Engineer: The target is an antibiotic biosynthesis monooxygenase from Cellvibrionales.

Target sequence: MTTVVSARFKLHQDSWEDYLEAARIIIPPTRKEEGCVHYGITLDLIEDHVIWITEEWESEEHLMTHLGTSHVSDFLQKASGFQILDAEVKKYTVSEVGTIDV

Starting minibinder: HHSHHSSEEERRRERRMKELVRLNLKLIKLQIKKAHIKYRMEEIKDDPKGRDQYRDLKRELRRVQREIRETIRQITRVIRESQ

Structure prediction before any mutation:
Amino acid sequence: MTTVVSARFKLHQDSWEDYLEAARIIIPPTRKEEGCVHYGITLDLIEDHVIWITEEWESEEHLMTHLGTSHVSDFLQKASGFQILDAEVKKYTVSEVGTIDV
Amino acid sequence: HHSHHSSEEERRRERRMKELVRLNLKLIKLQIKKAHIKYRMEEIKDDPKGRDQYRDLKRELRRVQREIRETIRQITRVIRESQ
């Protein structure tokens, strides 16, 4: 069943550039993983030092495999040194994926 | 091609992958918990009525930070053993 992850992080300004560098490293190998439909890390247009991570996986098993990769471990190890001011991570189990037709 | 040796390597690789999933999920949860504790501490730091809660949050923060360091050591060991 399709699995979607939406996460929001607010970083202290001192960690911002280090976060962006780590994000540039994790994105390409993640996008090449089997079952990765979408993986993006984007900046909030209004709130300073806020990012959104949006992920779509063909199944929860694909998401779990992703979580076991070395590029995730490397990112999380770097992130333990970041000053994270706020964090929210949500997982959605999706019953149907369709297009918006008008 | 020795099927016994190859199968044992596959089982080791699978066990390491499952262990990394477990440890990475644990680390994600701990980092979120750390951020929420710090947010709550900042919210109440100047409230005289919140003095006991602030002390409890600070103690919990220290426990979470220790667990983060321990989890990172475990992840590092698992990754090095796979190399």
């Amino acid at each position: 069943m399709t699995t979607v992850v939406s996460a929001r992080f607010k970083l202290h300004q001192d960690s911002w550039e280090d976060y962006l560098e780590a994000a540039r490293i994790i994105i390409p190998p993640t996008r090449k993983e089997e079952g990765c439909v979408h993986y993006g890390i984007t900046l909030d247009l209004i709130e300073d030092h806020v990012i959104w991570i949006t992920e779509e996986w063909e199944s929860e098993e694909h998401l779990m495999t992703h979580l076991g990769t070395s590029h995730v471990s490397d990112f999380l190890q770097k992130a333990s040194g970041f000053q994270i001011l706020d964090a929210e991570v949500k997982k959605y189990t999706v019953s149907e994926v369709g297009t918006i037709d008008v | 091609h020795h099927s016994h040796h190859s199968s044992e390597e596959e089982r080791r690789r699978e066990r390491r992958m499952k262990e990394l999933v477990r440890l990475n999920l644990k680390l994600i949860k701990l980092q979120i918990k750390k951020a929420h504790i710090k947010y709550r501490m900042e919210e109440i730091k100047d409230d005289p009525k919140g003095r006991d809660q602030y002390r409890d949050l600070k103690r919990e923060l220290r426990r979470v930070q220790r667990e983060i360091r321990e989890t990172i050591r475990q992840i590092t060991r698992v990754i090095r053993e796979s190399q």

Analyst: Every structure and binding effect discussed here is computed, not measured.

Engineer: The first step changes the binder by p.Asn24Asp/p.Gln31Asp/p.Ala35Met. Asn24 hydrogen-bonds to target Ser73 and the Leu67 backbone, Gln31 bonds to the Leu76 backbone, and Ala35 rests on Ile84. Is the variant worth pursuing?

Analyst: No, predicted binding is far worse, and no reliable pose emerges. Aspartate cannot donate hydrogen bonds to backbone carbonyls as those amides can, which may contribute.

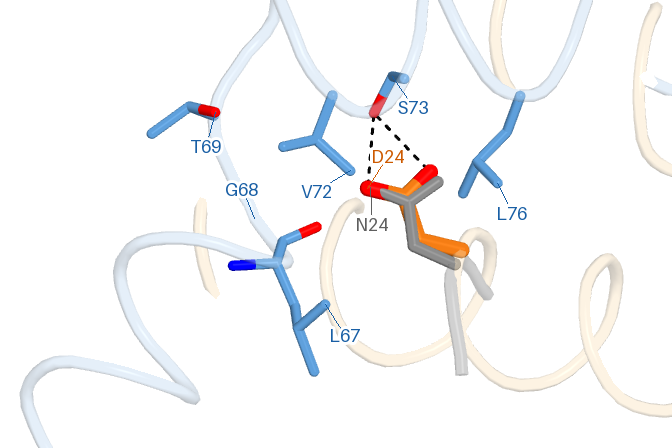
The p.Asn24Asp site near target Leu67, Ser73 and Leu76, with the old side chain gray, the new orange and target residues blue. The close-ups each come from a single predicted structure, whose polar contacts are dashed; the text counts only contacts that most of the models share.

Engineer: Next is p.Leu27Phe/p.Ile32Gln/p.Ile79Val. Leu27 lies against target Leu76, Ile32 meets Val89, and Ile79 grazes Ser73. Briefly, the effect on binding?

Analyst: The prediction is a severe impairment, again without a trustworthy pose. A bulky ring and a polar amide may suit those hydrophobic contacts poorly.

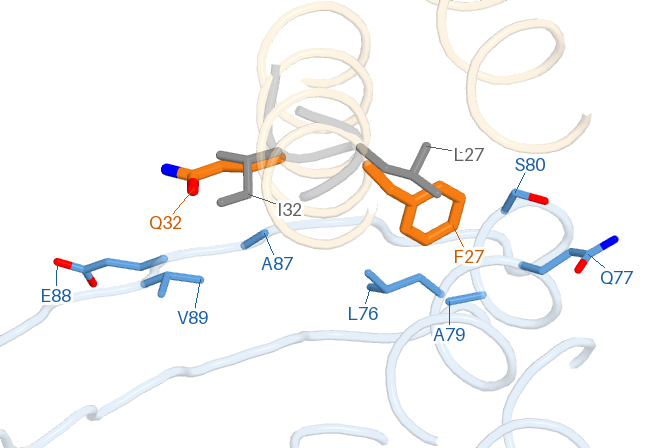
Substitutions p.Ile32Gln/p.Leu27Phe, laid onto the earlier pose, near target Leu76, Ala87 and Val89.

Engineer: Characterise the outcome of p.Ile32Val alone, at that contact with target Val89.

Analyst: Impaired binding, as modelled. Valine settles against target Ala87 but is apparently too short to reach Val89. The starting design stays.

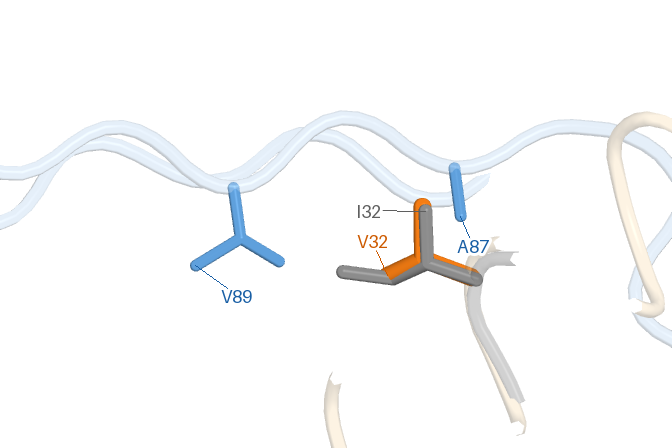
Substitution p.Ile32Val beside target Ala87 and Val89.

Engineer: Tyr39 only brushes target Leu85. Does p.Tyr39Lys make a weaker or stronger partner?

Analyst: Stronger, the prediction suggests. Lysine lies against Asp86 on a target strand and forms a salt bridge, so a marginal contact gives way to a charge pair, the likely source of the gain. This becomes the best design so far.

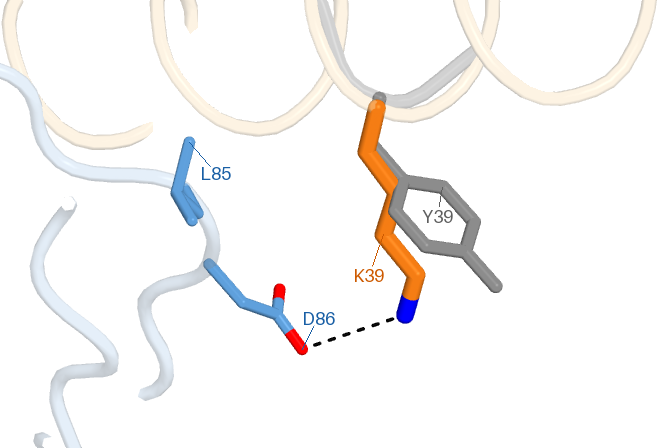
Substitution p.Tyr39Lys beside target Leu85 and Asp86.

Engineer: On that design, p.Met17Lys/p.Val21Ala/p.Ile28Leu. Met17 skims target Thr65 and Gly68, Val21 contacts Met64 and Leu67, and Ile28 meets Leu76. How would you describe the impact?

Analyst: Most likely positive, as computed, and all three carry forward. Lys17 grazes Gly68, Ala21 keeps only Leu67, and Leu28 stays on Leu76, while binder Leu25 loses Leu67. The contacts don't explain the gain, though alanine might let the helices sit more comfortably together.

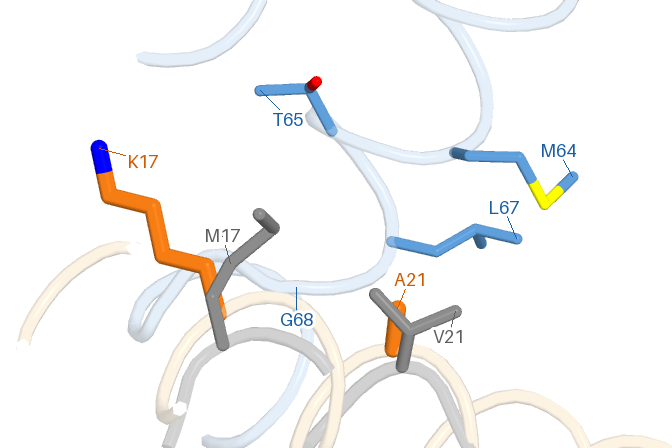
Substitutions p.Val21Ala/p.Met17Lys near target Met64, Leu67 and Gly68.

Engineer: Now p.Ala21Met/p.Ile32Tyr/p.Lys39Met. Ala21 touches target Leu67, Ile32 covers Ala87 and Val89, and Lys39 pairs with Asp86. Is it an upgrade?

Analyst: No, a large predicted downgrade. Met21 adds target Met64 and Tyr32 adds Phe9, but the salt bridge disappears. Binder Leu28 also leaves Leu76, and His36 loses its bond to the target's Ala87 backbone. The added bulk may displace useful contacts.

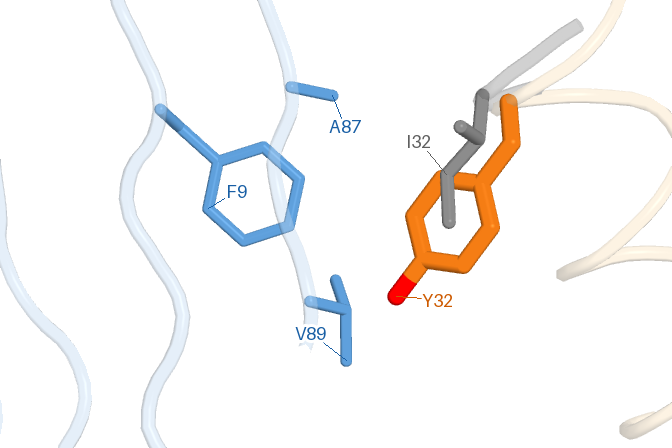
Substitution p.Ile32Tyr beside target Phe9, Ala87 and Val89.

Engineer: Take p.Ile32Val/p.Lys34Arg/p.Ser82Met. Ile32 sits on target Ala87 and Val89, Lys34 hardly reaches Ser80, and Ser82 has no lasting contact. Is this worth pursuing?

Analyst: Yes, it is predicted to bind better, becoming the best design so far. Arg34 hydrogen-bonds to the target's Ser80 backbone, and binder Gln31 now rests against Ser80. Val32 keeps only Ala87, and Met82 makes no steady contact. Since valine alone hurt earlier, arginine plausibly drives the gain, but it isn't isolated.

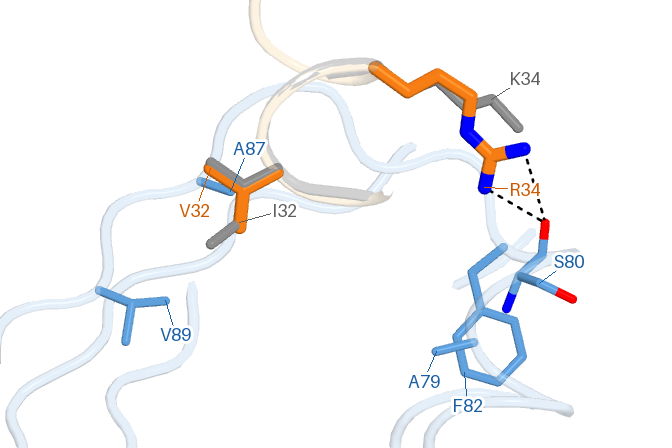
Substitutions p.Ile32Val/p.Lys34Arg near target Ser80, Ala87 and Val89.

Engineer: Then p.Leu20Val/p.Ala21Val/p.Ala35Ser, where the old residues rest on target Gly68, Leu67 and Ile84 respectively. Briefly, what happens to binding?

Analyst: It is heavily impaired in the model. Those contacts persist and Val21 adds Met64 and Gly68, but binder Asn24 loses target Val72. Valine and serine favor helices less than the residues they replace, and serine is a polar neighbor for Ile84; either could matter.

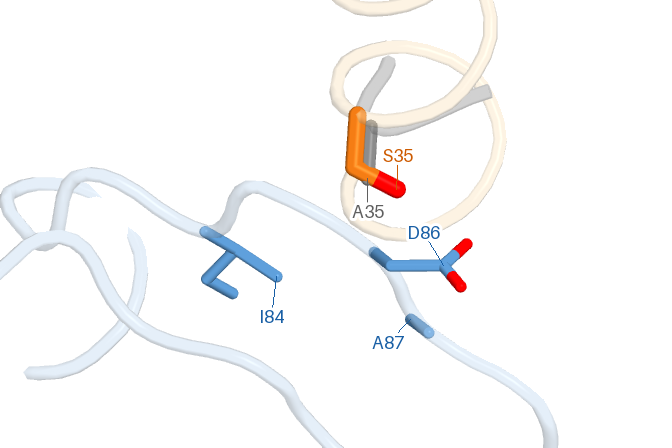
Substitution p.Ala35Ser near target Ile84, Asp86 and Ala87.

Engineer: Ile75, on the binder's second helix, lightly touches target Ser73 and Gln77. Characterise the outcome of p.Ile75Val.

Analyst: Essentially unchanged predicted binding. Valine makes the same glancing contacts, so the missing methyl probably contributes little. It isn't retained.

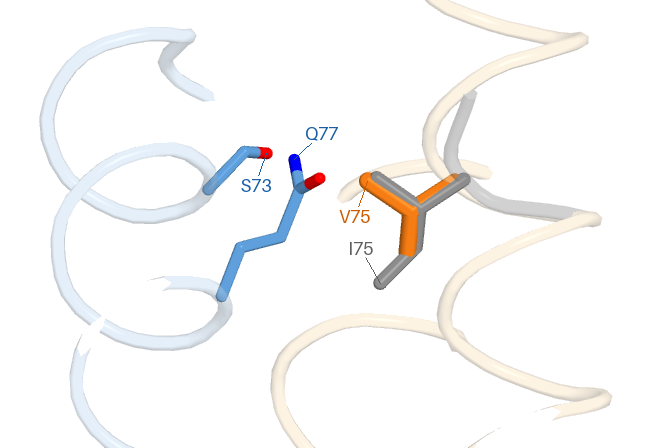
Substitution p.Ile75Val beside target Ser73 and Gln77.

Engineer: Consider p.Leu20Glu/p.Ala21Phe/p.Leu27Phe, replacing residues that lie on target Gly68, Leu67 and Leu76 respectively. A weaker or stronger partner?

Analyst: Much weaker, it appears from the model. Glu20 hydrogen-bonds to target Ser73, Phe21 adds Met64, and Phe27 adds Ser80. However, binder Gln31 loses its Leu76 backbone bond and its packing against Ala79 and Ser80. The rings may wedge that stretch away from the target helix.

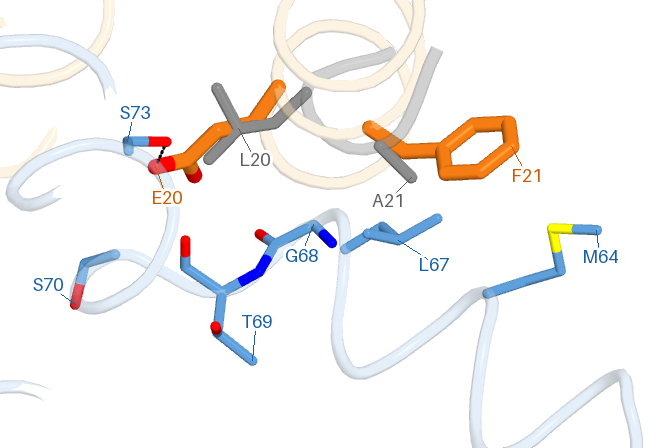
Substitutions p.Leu20Glu/p.Ala21Phe near target Met64, Leu67, Gly68 and Ser73.

Engineer: In p.Ser7Pro/p.His36Lys/p.Ile79Leu, Ser7 has no stable contact, His36 bonds to the target's Ala87 backbone, and Ile79 skims Ser73 and Gln77. What is the impact?

Analyst: Most likely negligible, by the prediction, so nothing carries forward. Pro7 makes no steady contact and Lys36 loses the bond. Leu79 nestles against target Ser70 and Ser73, while binder Thr76 bonds to Gln77. Gains and losses may cancel.

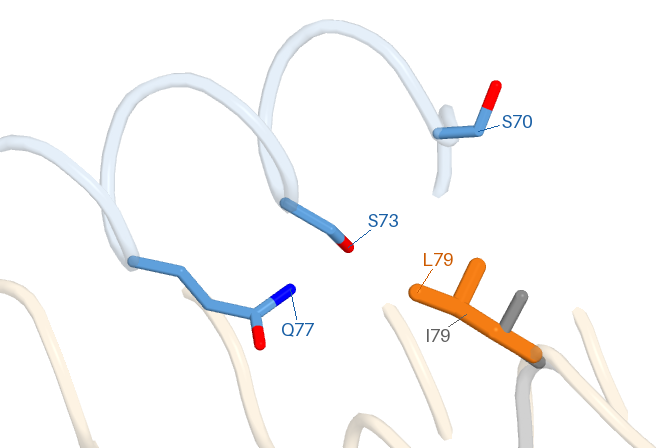
Substitution p.Ile79Leu beside target Ser70, Ser73 and Gln77.

Engineer: Next, p.Gln31Pro/p.Arg34Lys/p.His36Phe. The old residues hydrogen-bond to the target backbone at Leu76, Ser80 and Ala87 respectively. An upgrade?

Analyst: No, a steep computed downgrade. Those bonds vanish, as does binder Lys39's salt bridge with target Asp86. Proline probably also distorts the helix in the middle of the binding face.

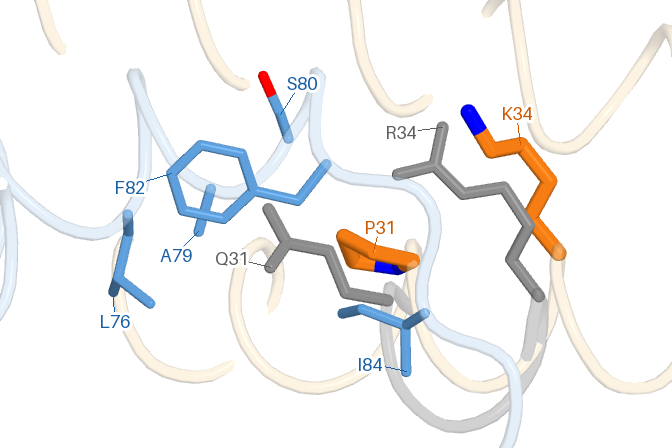
Substitutions p.Gln31Pro/p.Arg34Lys near target Leu76, Ser80 and Ile84.

Engineer: Lys38 makes no consistent contact with the target. Is p.Lys38Val worth pursuing?

Analyst: Not for binding, which is predicted to stay about the same. Valine makes no steady contact either, which likely explains the indifference. The design keeps Lys38.

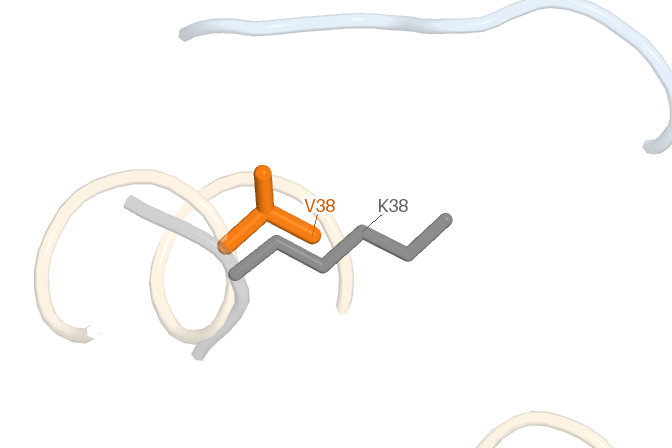
Substitution p.Lys38Val, with no target residue close enough to draw.

Engineer: Now p.Leu20Pro/p.Leu25Tyr/p.Ala35Glu. Leu20 lies on target Gly68, Leu25 has no regular partner, and Ala35 meets Ile84. Briefly, the result?

Analyst: Predicted binding drops sharply, and the pose shifts. Pro20 stays on Gly68, Tyr25 grazes Val89, and Glu35 spreads over target Gln83, Ile84 and Leu85. Binder Asn24 loses Val72 and Ser73. A helix-breaking proline and a charge beside hydrophobic residues are both plausible causes.

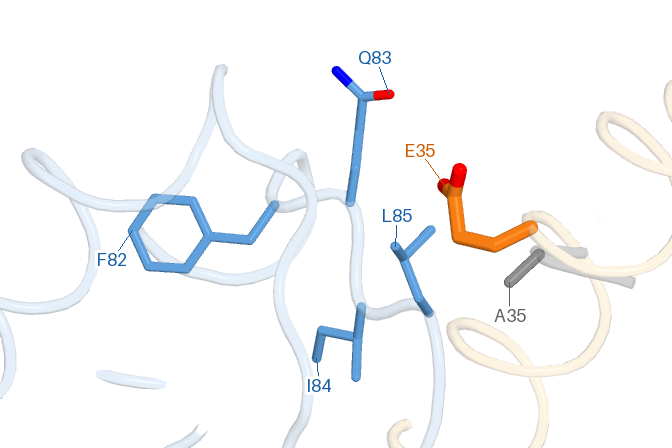
Substitution p.Ala35Glu near target Gln83, Ile84 and Leu85, with the old binder laid onto the new pose.

Engineer: Characterise the outcome of p.Leu27Ile, where leucine leans on target Leu76.

Analyst: Impaired binding is expected. Isoleucine still meets Leu76, so the contacts offer no clear explanation. Branching closer to the backbone may suit the helix or this surface less well.

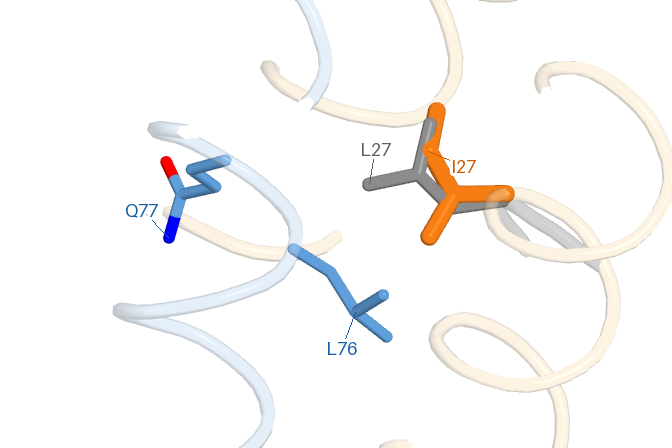
Substitution p.Leu27Ile beside target Leu76 and Gln77.

Engineer: Take p.Val32Gly/p.Arg34Tyr/p.Ile79Val. Val32 contacts target Ala87, Arg34 bonds to the Ser80 backbone, and Ile79 brushes Ser73 and Gln77. Weaker or stronger?

Analyst: Far weaker, the model indicates. Gly32 scarcely reaches Ala87, Tyr34 has no steady partner, and Val79 only grazes Ser73. Binder His36 also loses its Ala87 bond. New hydrogen bonds to target Ser80 and Gln77 apparently cannot compensate, and glycine may loosen the helix.

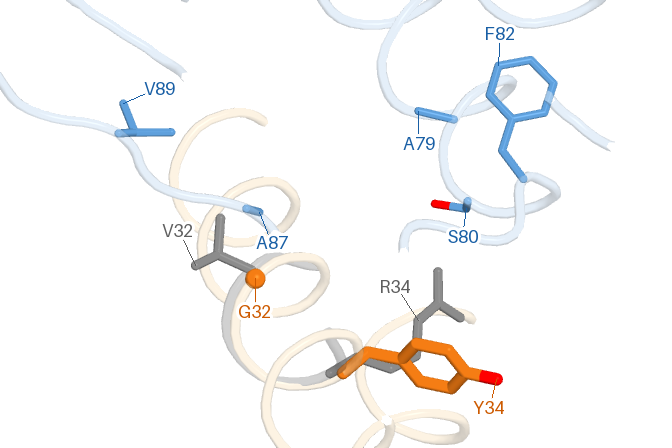
Substitutions p.Val32Gly/p.Arg34Tyr near target Ser80, Ala87 and Val89.

Engineer: Then p.Ala21Leu/p.Asn24His/p.His36Val. Ala21 touches target Leu67, and His36 bonds to Ala87. Asn24 bonds to Leu67 and Ser73 while packing against Val72 and Leu76. How would you describe the impact?

Analyst: Strongly negative in the prediction, with a shifted pose. Leu21 adds Met64, His24 keeps the Leu67 bond but loses Val72 and Ser73, and Val36 has no steady contact. Binder Leu20, Leu28 and Gln31 lose interactions too, suggesting that the larger side chains push the helix out of place.

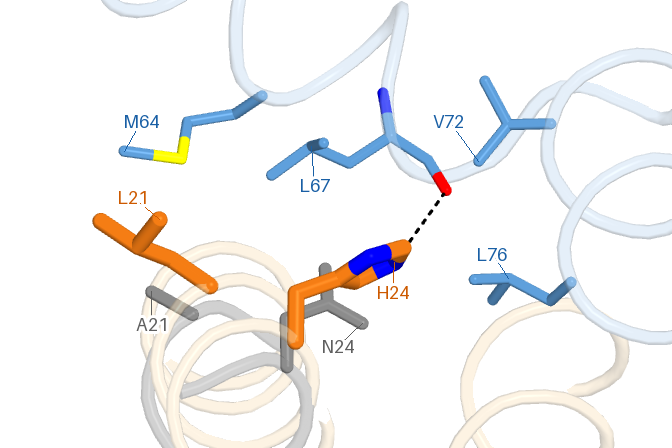
Substitutions p.Asn24His/p.Ala21Leu near target Met64, Leu67, Val72 and Leu76, with the old binder laid onto the new pose.

Engineer: Which design is best overall?

Analyst: The one from step seven, carrying p.Met17Lys/p.Val21Ala/p.Ile28Leu/p.Ile32Val/p.Lys34Arg/p.Tyr39Lys/p.Ser82Met. It is predicted to bind far better than the start, with a confidently modelled interface.

Final sequence: HHSHHSSEEERRRERRKKELARLNLKLLKLQVKRAHIKKRMEEIKDDPKGRDQYRDLKRELRRVQREIRETIRQITRVIREMQ

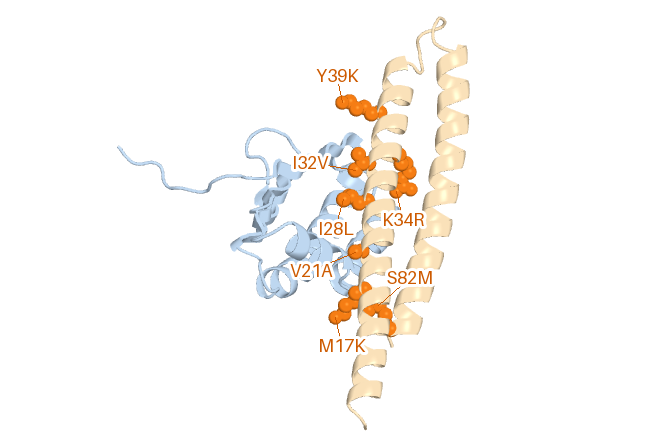
The final complex, with the target pale blue, the binder pale orange and side chains that differ from the start as orange spheres.

Engineer: What does this target want from a binder?

Analyst: The predictions favor an unbroken first helix with modest hydrophobic side chains: Leu20 on target Gly68, Ala21 on Leu67, Leu27 and Leu28 on Leu76, Val32 on Ala87, and Ala35 on Ile84. Isoleucine may be preferable at 32, judging by the single substitution. From the second helix, Ile72 meets target Gln77.

Hydrogen-bond donors anchor that face: Asn24 to target Leu67 and Ser73, Gln31 to Leu76, Arg34 to Ser80, and His36 to Ala87, though that last bond may be replaceable. A positive charge at 39, facing target Asp86, has the clearest individual support. Binder positions 38 and 75 tolerate valine.

The predictions disfavor isoleucine at 27. Bulk at 21, rings at 27 or 32, polar residues at 35, replacements for Asn24 or Gln31, and proline or glycine within the binding face also look best avoided, although these appear only in combinations. Extra contacts repeatedly fail to pay when the existing anchors are lost.